Sequence changes in a minibinder against an Smr domain-containing protein

The target is an Smr domain-containing protein from the Terrabacteria group.

Target sequence: MHNLNLMGSNHLPSIDLHGMDRDTARILSKEFLEDQYSLGKRAVVIIHGKGKRVLKQEIHEMLKREKIVQDFFIDFFNDGATIVELIEKTKN

Starting binder sequence: MTREEAQARLRELLPRMVARAPDPGEKIAEILEKGKPNPPPIEDPKVAILFVIHKRLRNGIEAAVEALVAAGIDEADAREATELVKELR

Modelled complex:
């Protein structure tokens, strides 16, 4: 684990997309978000890497479109990761 | 201050902010979930503090500081953390 007090968020669910192409990363991260939302999670981490600005941009564009995403921002301790807030899951 | 120095300071400051606040988790969660009944608890109050700053900085430093102080965070800590986040954005 790389330096793990990412905002004290060691316990947040995460997906690591480094090394993936844009389309694969977008698809897997979208599935990850949907899975975590279904589990009731409110915050997750997407790791996209520091040197892959294309990957970061693709993920951020996807996040803007996702209805289950309330907000997101770059991890202030690690600019290769984005912290994502999910909307509250509606009770059935 | 360099980016690395700001990150180190913020990493040091966040645990102190949590330790010095009475019941920070519930009050911070209420601010994040404003207007919702029975909000789920935020698992990590340090993450919740950063979300509050991120959201409220859109309306200026004072808006973020006021929100954190309303959650019980020491004002000087809230102001320092907000300024550090602004530098790191």
């Amino acid at each position: 684990m790389h330096n793990l007090n990412l905002m004290g968020s060691n316990h947040l669910p995460s997906i690591d997309l480094h090394g993936m192409d844009r389309d694969t990363a977008r698809i897997l991260s979208k599935e990850f978000l949907e899975d975590q939302y279904s589990l009731g999670k409110r915050a997750v981490v997407i790791i996209h890497g520091k040197g892959k600005r294309v990957l970061k941009q693709e993920i951020h564009e996807m996040l803007k479109r996702e209805k289950i995403v309330q907000d997101f921002f770059i991890d202030f301790f690690n600019d290769g990761a984005t912290i994502v807030e999910l909307i509250e899951k509606t009770k059935n | 201050m360099t980016r690395e120095e700001a990150q180190a300071r913020l990493r040091e400051l966040l645990p102190r902010m949590v330790a010095r606040a009475p019941d920070p988790g519930e009050k911070i969660a209420e601010i994040l979930e404003k207007g919702k009944p029975n909000p789920p608890p935020i698992e990590d109050p340090k993450v919740a503090i950063l979300f509050v700053i991120h959201k409220r900085l859109r309306n200026g430093i004072e808006a973020a500081v006021e929100a954190l102080v309303a959650a019980g965070i020491d004002e000087a800590d809230a102001r320092e953390a907000t300024e550090l986040v602004k530098e790191l954005r």

All structures and binding outcomes described here are computational predictions, and none comes from an assay.

Round 1. The H54V variant, modelled in complex with the target, is seemingly a much stronger binder. His54, in binder helix 3, hydrogen-bonds to target Asp71 and packs against that residue and Phe73. Valine gives up the Asp71 contacts and lies against both Phe73 and Phe76, suggesting that a compact nonpolar group suits this aromatic surface better than a polar ring. The binder loop also gains contacts, with Pro40 and Glu43 hydrogen-bonding to target Arg42 and Glu43 resting against Lys41. The variant becomes the parent sequence.

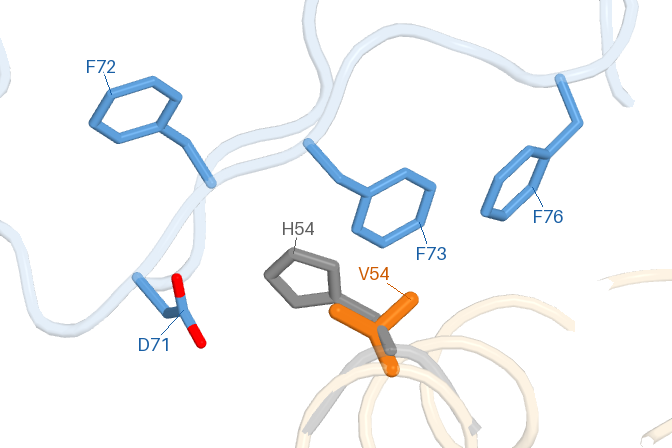
H54V near target Asp71, Phe73 and Phe76, with the old side chain in gray, the new one in orange and target residues in blue. Dashes in these pictures mark polar contacts in a single prediction; the text follows the consensus of the predictions, so the two can differ.

Round 2. For the change E33D, predicted binding is about level with that of the parent sequence. Glu33, in the binder loop, forms a salt bridge with target Arg42 while lying near the like charges of Glu85 and Glu88. The shorter aspartate keeps both the attraction and the repulsions, which probably explains the similar result, although binder Ile42 adds a contact with Arg42. Glu33 is retained.

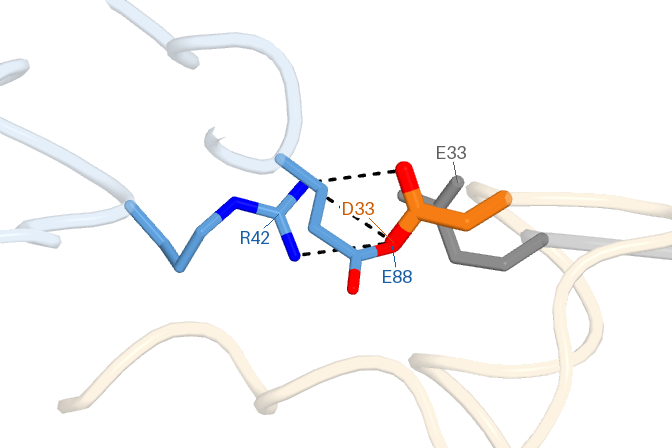
E33D with target Arg42 and Glu88.

Round 3. Taken on its own, L50Q appears to strongly disfavor binding in the model. Leu50, in binder helix 3, packs against target Met7, Phe73 and Phe76. Glutamine leaves Met7, reaches Phe77 and hydrogen-bonds to Asp75 and the Phe76 backbone. The binder shifts on the target, gaining some packing elsewhere, but its Gln7 loses hold of Phe76 and Phe77 and its Glu33 separates from Arg42. In this background, the new polar bonds may come at the expense of the established pose. The change is discarded.

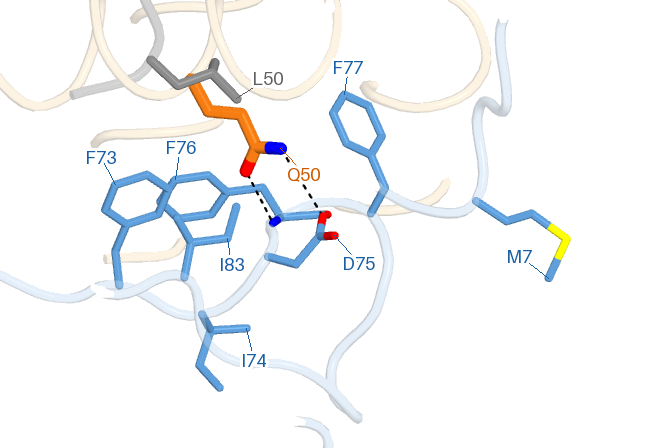
L50Q among target Met7, Phe73, Asp75, Phe76 and Phe77.

Round 4. One would expect the K55R variant to bind the target far more weakly than the parent sequence does. Lys55, in binder helix 3, pairs with target Glu85, and the broader charged group of arginine bridges both Glu85 and Asp71. Meanwhile, binder Glu43 loses its packing on target Lys41 and Arg42 and its hydrogen bond to the Arg42 backbone. The loss in the loop may outweigh the extra salt bridge in this background. Lys55 stays.

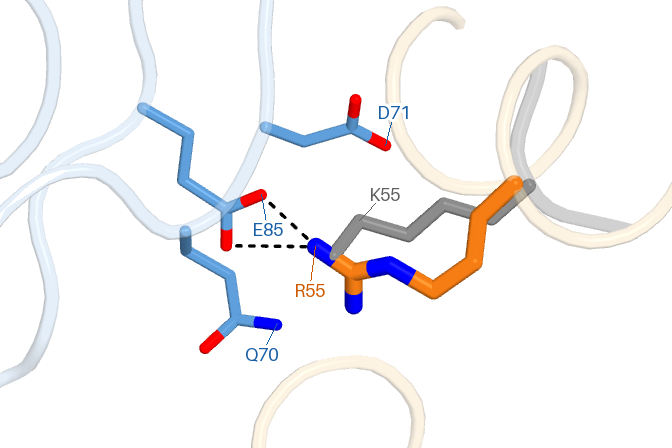
K55R with target Gln70, Asp71 and Glu85.

Round 5. Due to L10M, the predicted interaction is severely undermined. Leu10, in binder helix 1, rests on target Phe77. The longer methionine also touches Phe76, as does binder Gln7, but binder Glu43 comes away from target Lys41, Arg42 and the Ala43 backbone. Extra packing at one end of the interface thus seems a poor exchange for loop contacts at the other. The parent sequence is kept.

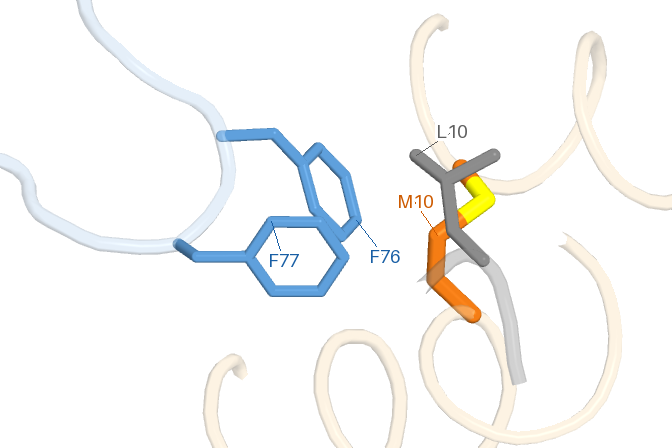
L10M beside target Phe76 and Phe77.

Round 6. The variant combining P40K, L50Q and K55R, modelled with the target, is seemingly a stronger binder. In the binder loop, Pro40 packs on target Glu88 and hydrogen-bonds through its backbone to Arg42. Lys40 packs on both, makes backbone hydrogen bonds to both and adds a bond to the backbone of target Gly40. Unlike proline, lysine offers a backbone NH and a positive charge, which may suit the neighborhood of Glu88. Binder Glu33 also no longer sits close to that acidic residue.

In helix 3, Gln50 keeps only Phe73 of the three target residues that leucine touches, while Arg55 adds Asp71 to the existing salt bridge with Glu85. Both changes are predicted to be harmful alone, so their effects appear to depend on context. P40K is not tested separately, and the gain can be assigned only to the combination. All three changes enter the parent sequence.

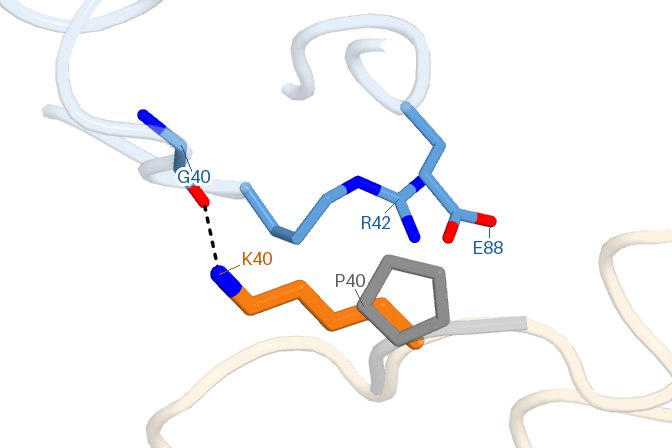
P40K with target Gly40, Arg42 and Glu88.

Round 7. For the reversion V54H, predicted binding is greatly weakened relative to the parent sequence. Histidine recovers the hydrogen bond to target Asp71 and still touches Phe73, but loses valine's contact with Phe76. Binder Phe51 also leaves target Phe72 and Val84, and binder Ile42 leaves Glu85. New contacts elsewhere, including a salt bridge from binder Arg3 to target Asp79, do not compensate. Together with round 1, this suggests that nonpolar packing at position 54 is worth more than the hydrogen bond. Val54 is retained.

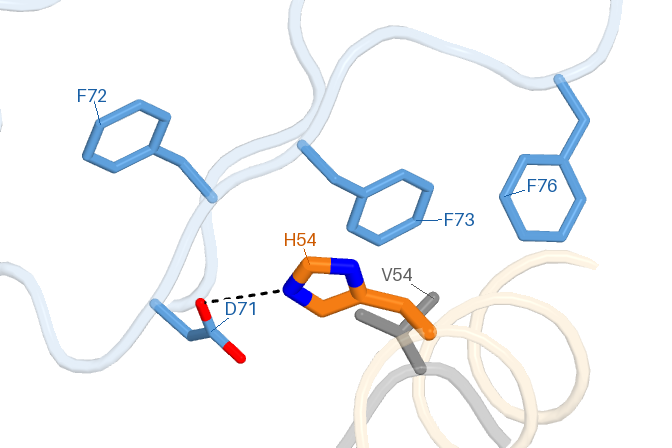
V54H with target Asp71, Phe72, Phe73 and Phe76.

Round 8. Taken on its own, E43P appears to be highly unfavorable for predicted binding. Glu43, in the binder loop, lies against target Lys41 and Arg42 and hydrogen-bonds to the backbones of Arg42 and Ala43. Proline has no polar side chain to make such bonds and touches only target Leu12. Nearby, binder Lys40 loses its bond to Gly40 and its packing on Arg42, while binder Phe51 leaves Phe72. Glutamate probably helps hold the whole loop against the target, and it is kept.

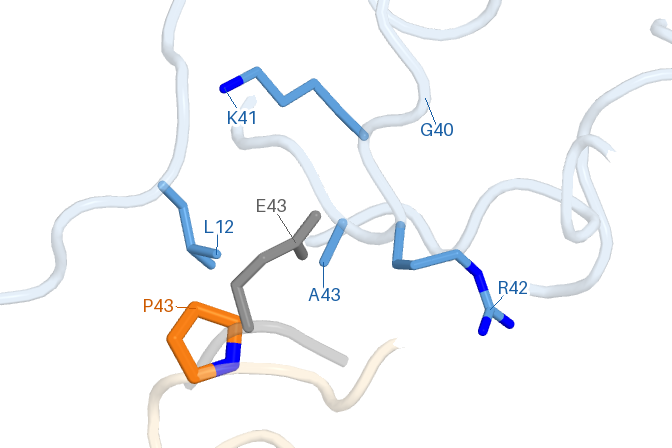
E43P with target Leu12 and the stretch from Gly40 to Ala43.

Round 9. The V18L variant would be expected to bind much more weakly than the parent sequence. Val18, in binder helix 1, has no persistent contact with the target. The larger leucine reaches target Leu6, and the binder moves into a different pose. Helix 1 gains polar contacts with target Asp79 and the Phe77 backbone, but binder Lys40 loses its packing on Arg42 and its contacts with Glu88. Added bulk at this edge plausibly draws the binder away from its loop contacts. The change is not carried forward.

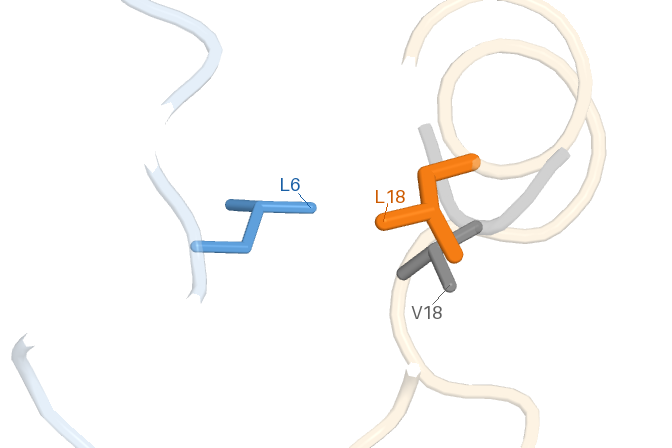
V18L near target Leu6, with the old binder laid onto the new pose.

Round 10. With E43S, the modelled interaction is substantially undermined. Serine only grazes target Leu12 and replaces none of glutamate's contacts with Lys41, Arg42 and Ala43. As in round 8, binder Lys40 stops packing on Arg42 and binder Phe51 leaves Phe72, although binder Arg11 and Pro15 now touch target Met7. Since serine and proline fare alike, the likely cause is loss of the long acidic side chain, more than proline's rigidity. Glu43 stays.

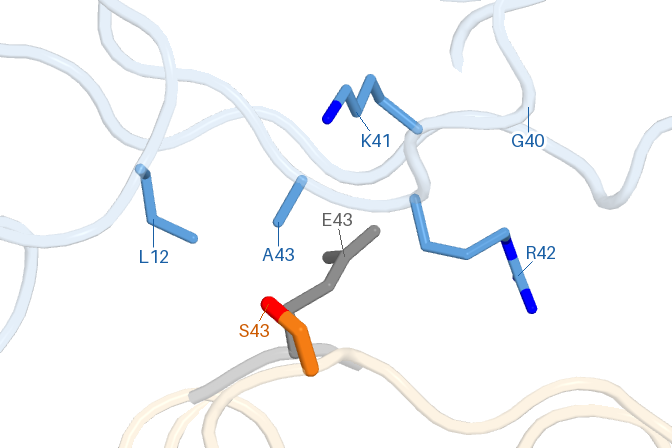
E43S with target Leu12, Lys41, Arg42 and Ala43.

Round 11. The R3I variant, modelled in complex with the target, is seemingly no different as a binder. Arg3, near the start of binder helix 1, only brushes target Phe76, and isoleucine makes no lasting contact. The position probably lies too far toward the edge of the interface for its charge to matter much. The parent sequence keeps Arg3.

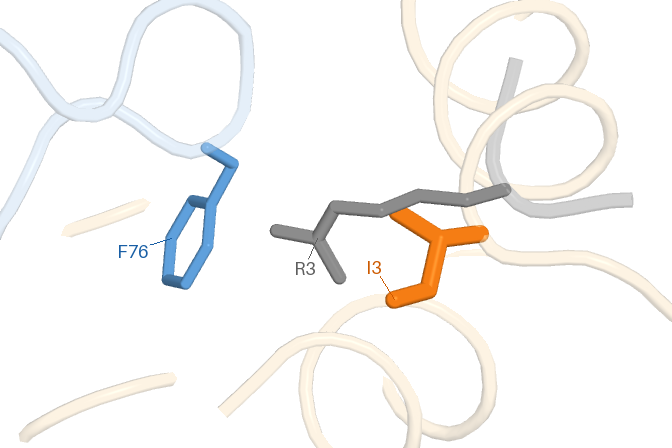
R3I near target Phe76.

Round 12. For the change R58K, predicted binding is improved relative to the parent sequence. Arg58, in binder helix 3, forms a salt bridge with target Asp71, whereas lysine has no steady partner on the target. The contacts do not explain the gain. Binder Arg55 already pairs with Asp71, so a second arginine may simply be dispensable. Lys58 joins the parent sequence.

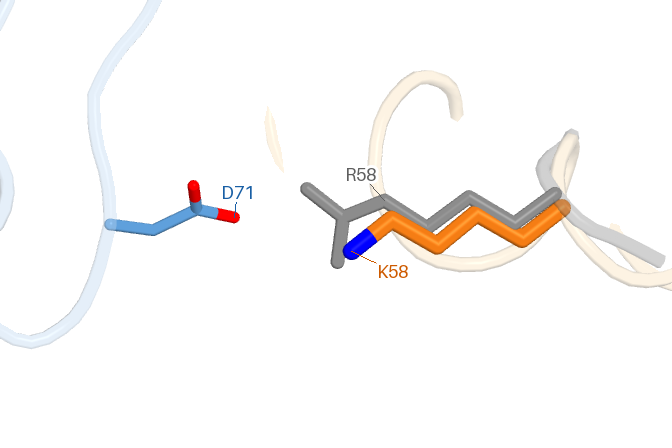
R58K near target Asp71.

Round 13. On its own, L10Y appears to weigh heavily against binding in the prediction. Like methionine in round 5, tyrosine extends from target Phe77 to Phe76, and binder Glu43 again loses contacts with Arg42 and Ala43. Binder Phe51 also leaves Phe72. Salt bridges from binder Arg3 to Asp79 and binder Lys58 to Asp71 do not make up the difference. Both replacements reach farther than leucine and may unsettle the rest of the interface in the same way. Leu10 is retained.

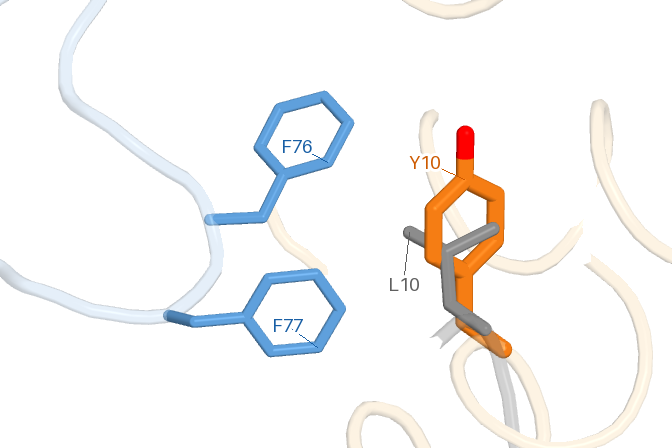
L10Y beside target Phe76 and Phe77.

Round 14. One would expect the R55L variant to bind far less tightly than the parent sequence. Arg55 bridges target Asp71 and Glu85, and leucine has no charge with which to pair with either. The variant cannot be placed on the target with confidence, so its contacts are unknown. A positive residue seems to be needed opposite these two acids, and Arg55 is kept.

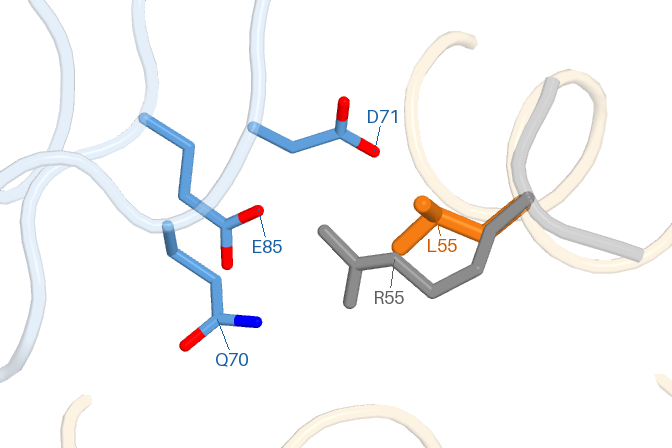
R55L with target Gln70, Asp71 and Glu85, the variant laid onto the earlier design's pose.

Round 15. Due to Q7D, R11D and V47Y together, the predicted interaction is badly undermined. In the parent sequence, Gln7 of helix 1 hydrogen-bonds to the backbone of target Phe76, Arg11 lies against Phe77, and Val47 of helix 3 packs on target Leu12. No reliable pose emerges for the variant. The short, acidic aspartates may be poor partners for the aromatic loop, and tyrosine may crowd the space that valine fills, but the effects cannot be separated. All three changes are dropped.

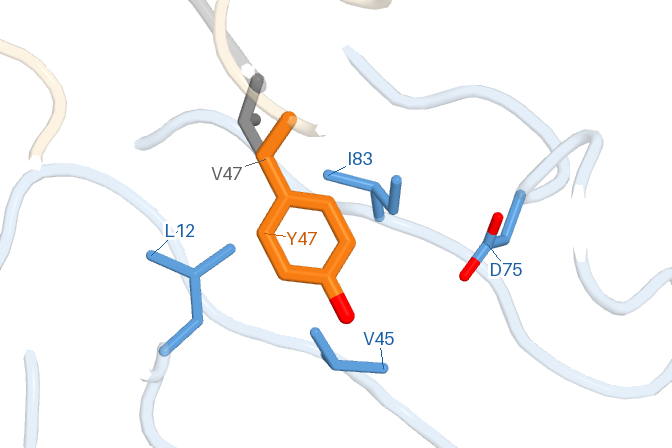
V47Y with target Leu12, Val45, Asp75 and Ile83.

Round 16. The variant carrying L14A, K36V and R55K is seemingly a much weaker binder when modelled with the target. Ala14 in binder helix 1 still touches target Phe77, though with a smaller side chain. In the binder loop, Val36 scarcely reaches Glu88, with which Lys36 packs and forms a salt bridge. Lys55 keeps the bridge to Glu85 but not the one to Asp71. The pose shifts, with helix 1 gaining contacts to Asp79 and Phe76 while binder Lys40 loses packing on Arg42 and a backbone bond to Glu88. Losing two salt bridges may contribute, although no single change is isolated. The parent sequence stands.

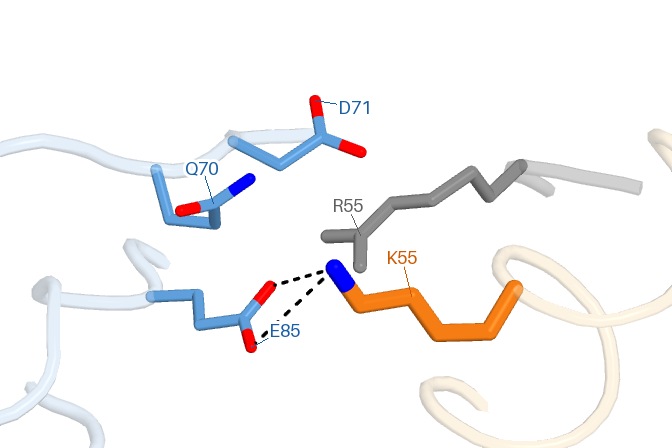
R55K with target Gln70, Asp71 and Glu85.

The best design overall is the parent sequence from round 12, carrying P40K, L50Q, H54V, K55R and R58K. It has a confidently modelled interface and is predicted to bind far better than the starting design.

Final binder sequence: MTREEAQARLRELLPRMVARAPDPGEKIAEILEKGKPNPKPIEDPKVAIQFVIVRRLKNGIEAAVEALVAAGIDEADAREATELVKELR

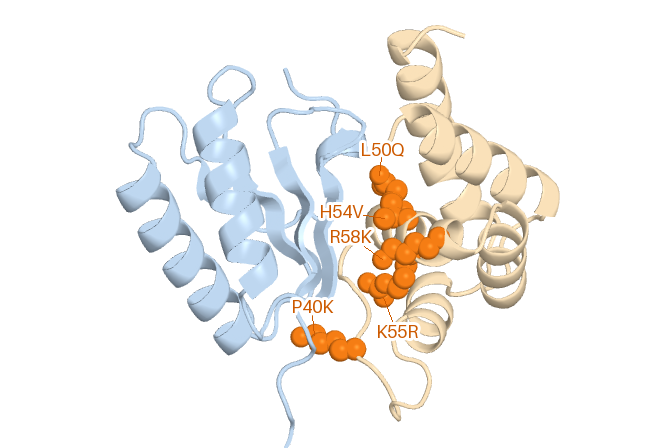
The final complex, with the target in pale blue, the binder in pale orange and side chains that differ from the start as orange spheres.

Against this target, the predictions favor nonpolar side chains of moderate size around the Phe76 and Phe77 loop. Binder Leu10 and Leu14, with Arg11, cover Phe77, while Val85 and Leu88 meet Phe76 and Gln7 bonds to its backbone. On the target's strands, binder Phe51 provides broad aromatic packing, and valine is preferred to histidine at position 54, between Phe73 and Phe76. A positive residue is favored at position 55, opposite Asp71 and Glu85, although Arg55 and Gln50 appear in an improved design only together and with Lys40. Lysine is preferred to arginine at position 58.

In the binder loop, the predictions favor Glu43 against target Lys41, Arg42 and Ala43, with Lys36 and Lys40 beside Glu88 and either acidic residue at position 33 facing Arg42. They disfavor longer side chains at positions 10 and 18, replacing Glu43 with serine or proline, and removing the charge at position 55. New contacts around helix 1, including those to target Asp79, repeatedly accompany weaker predicted binding when the loop's hold on the target is loosened.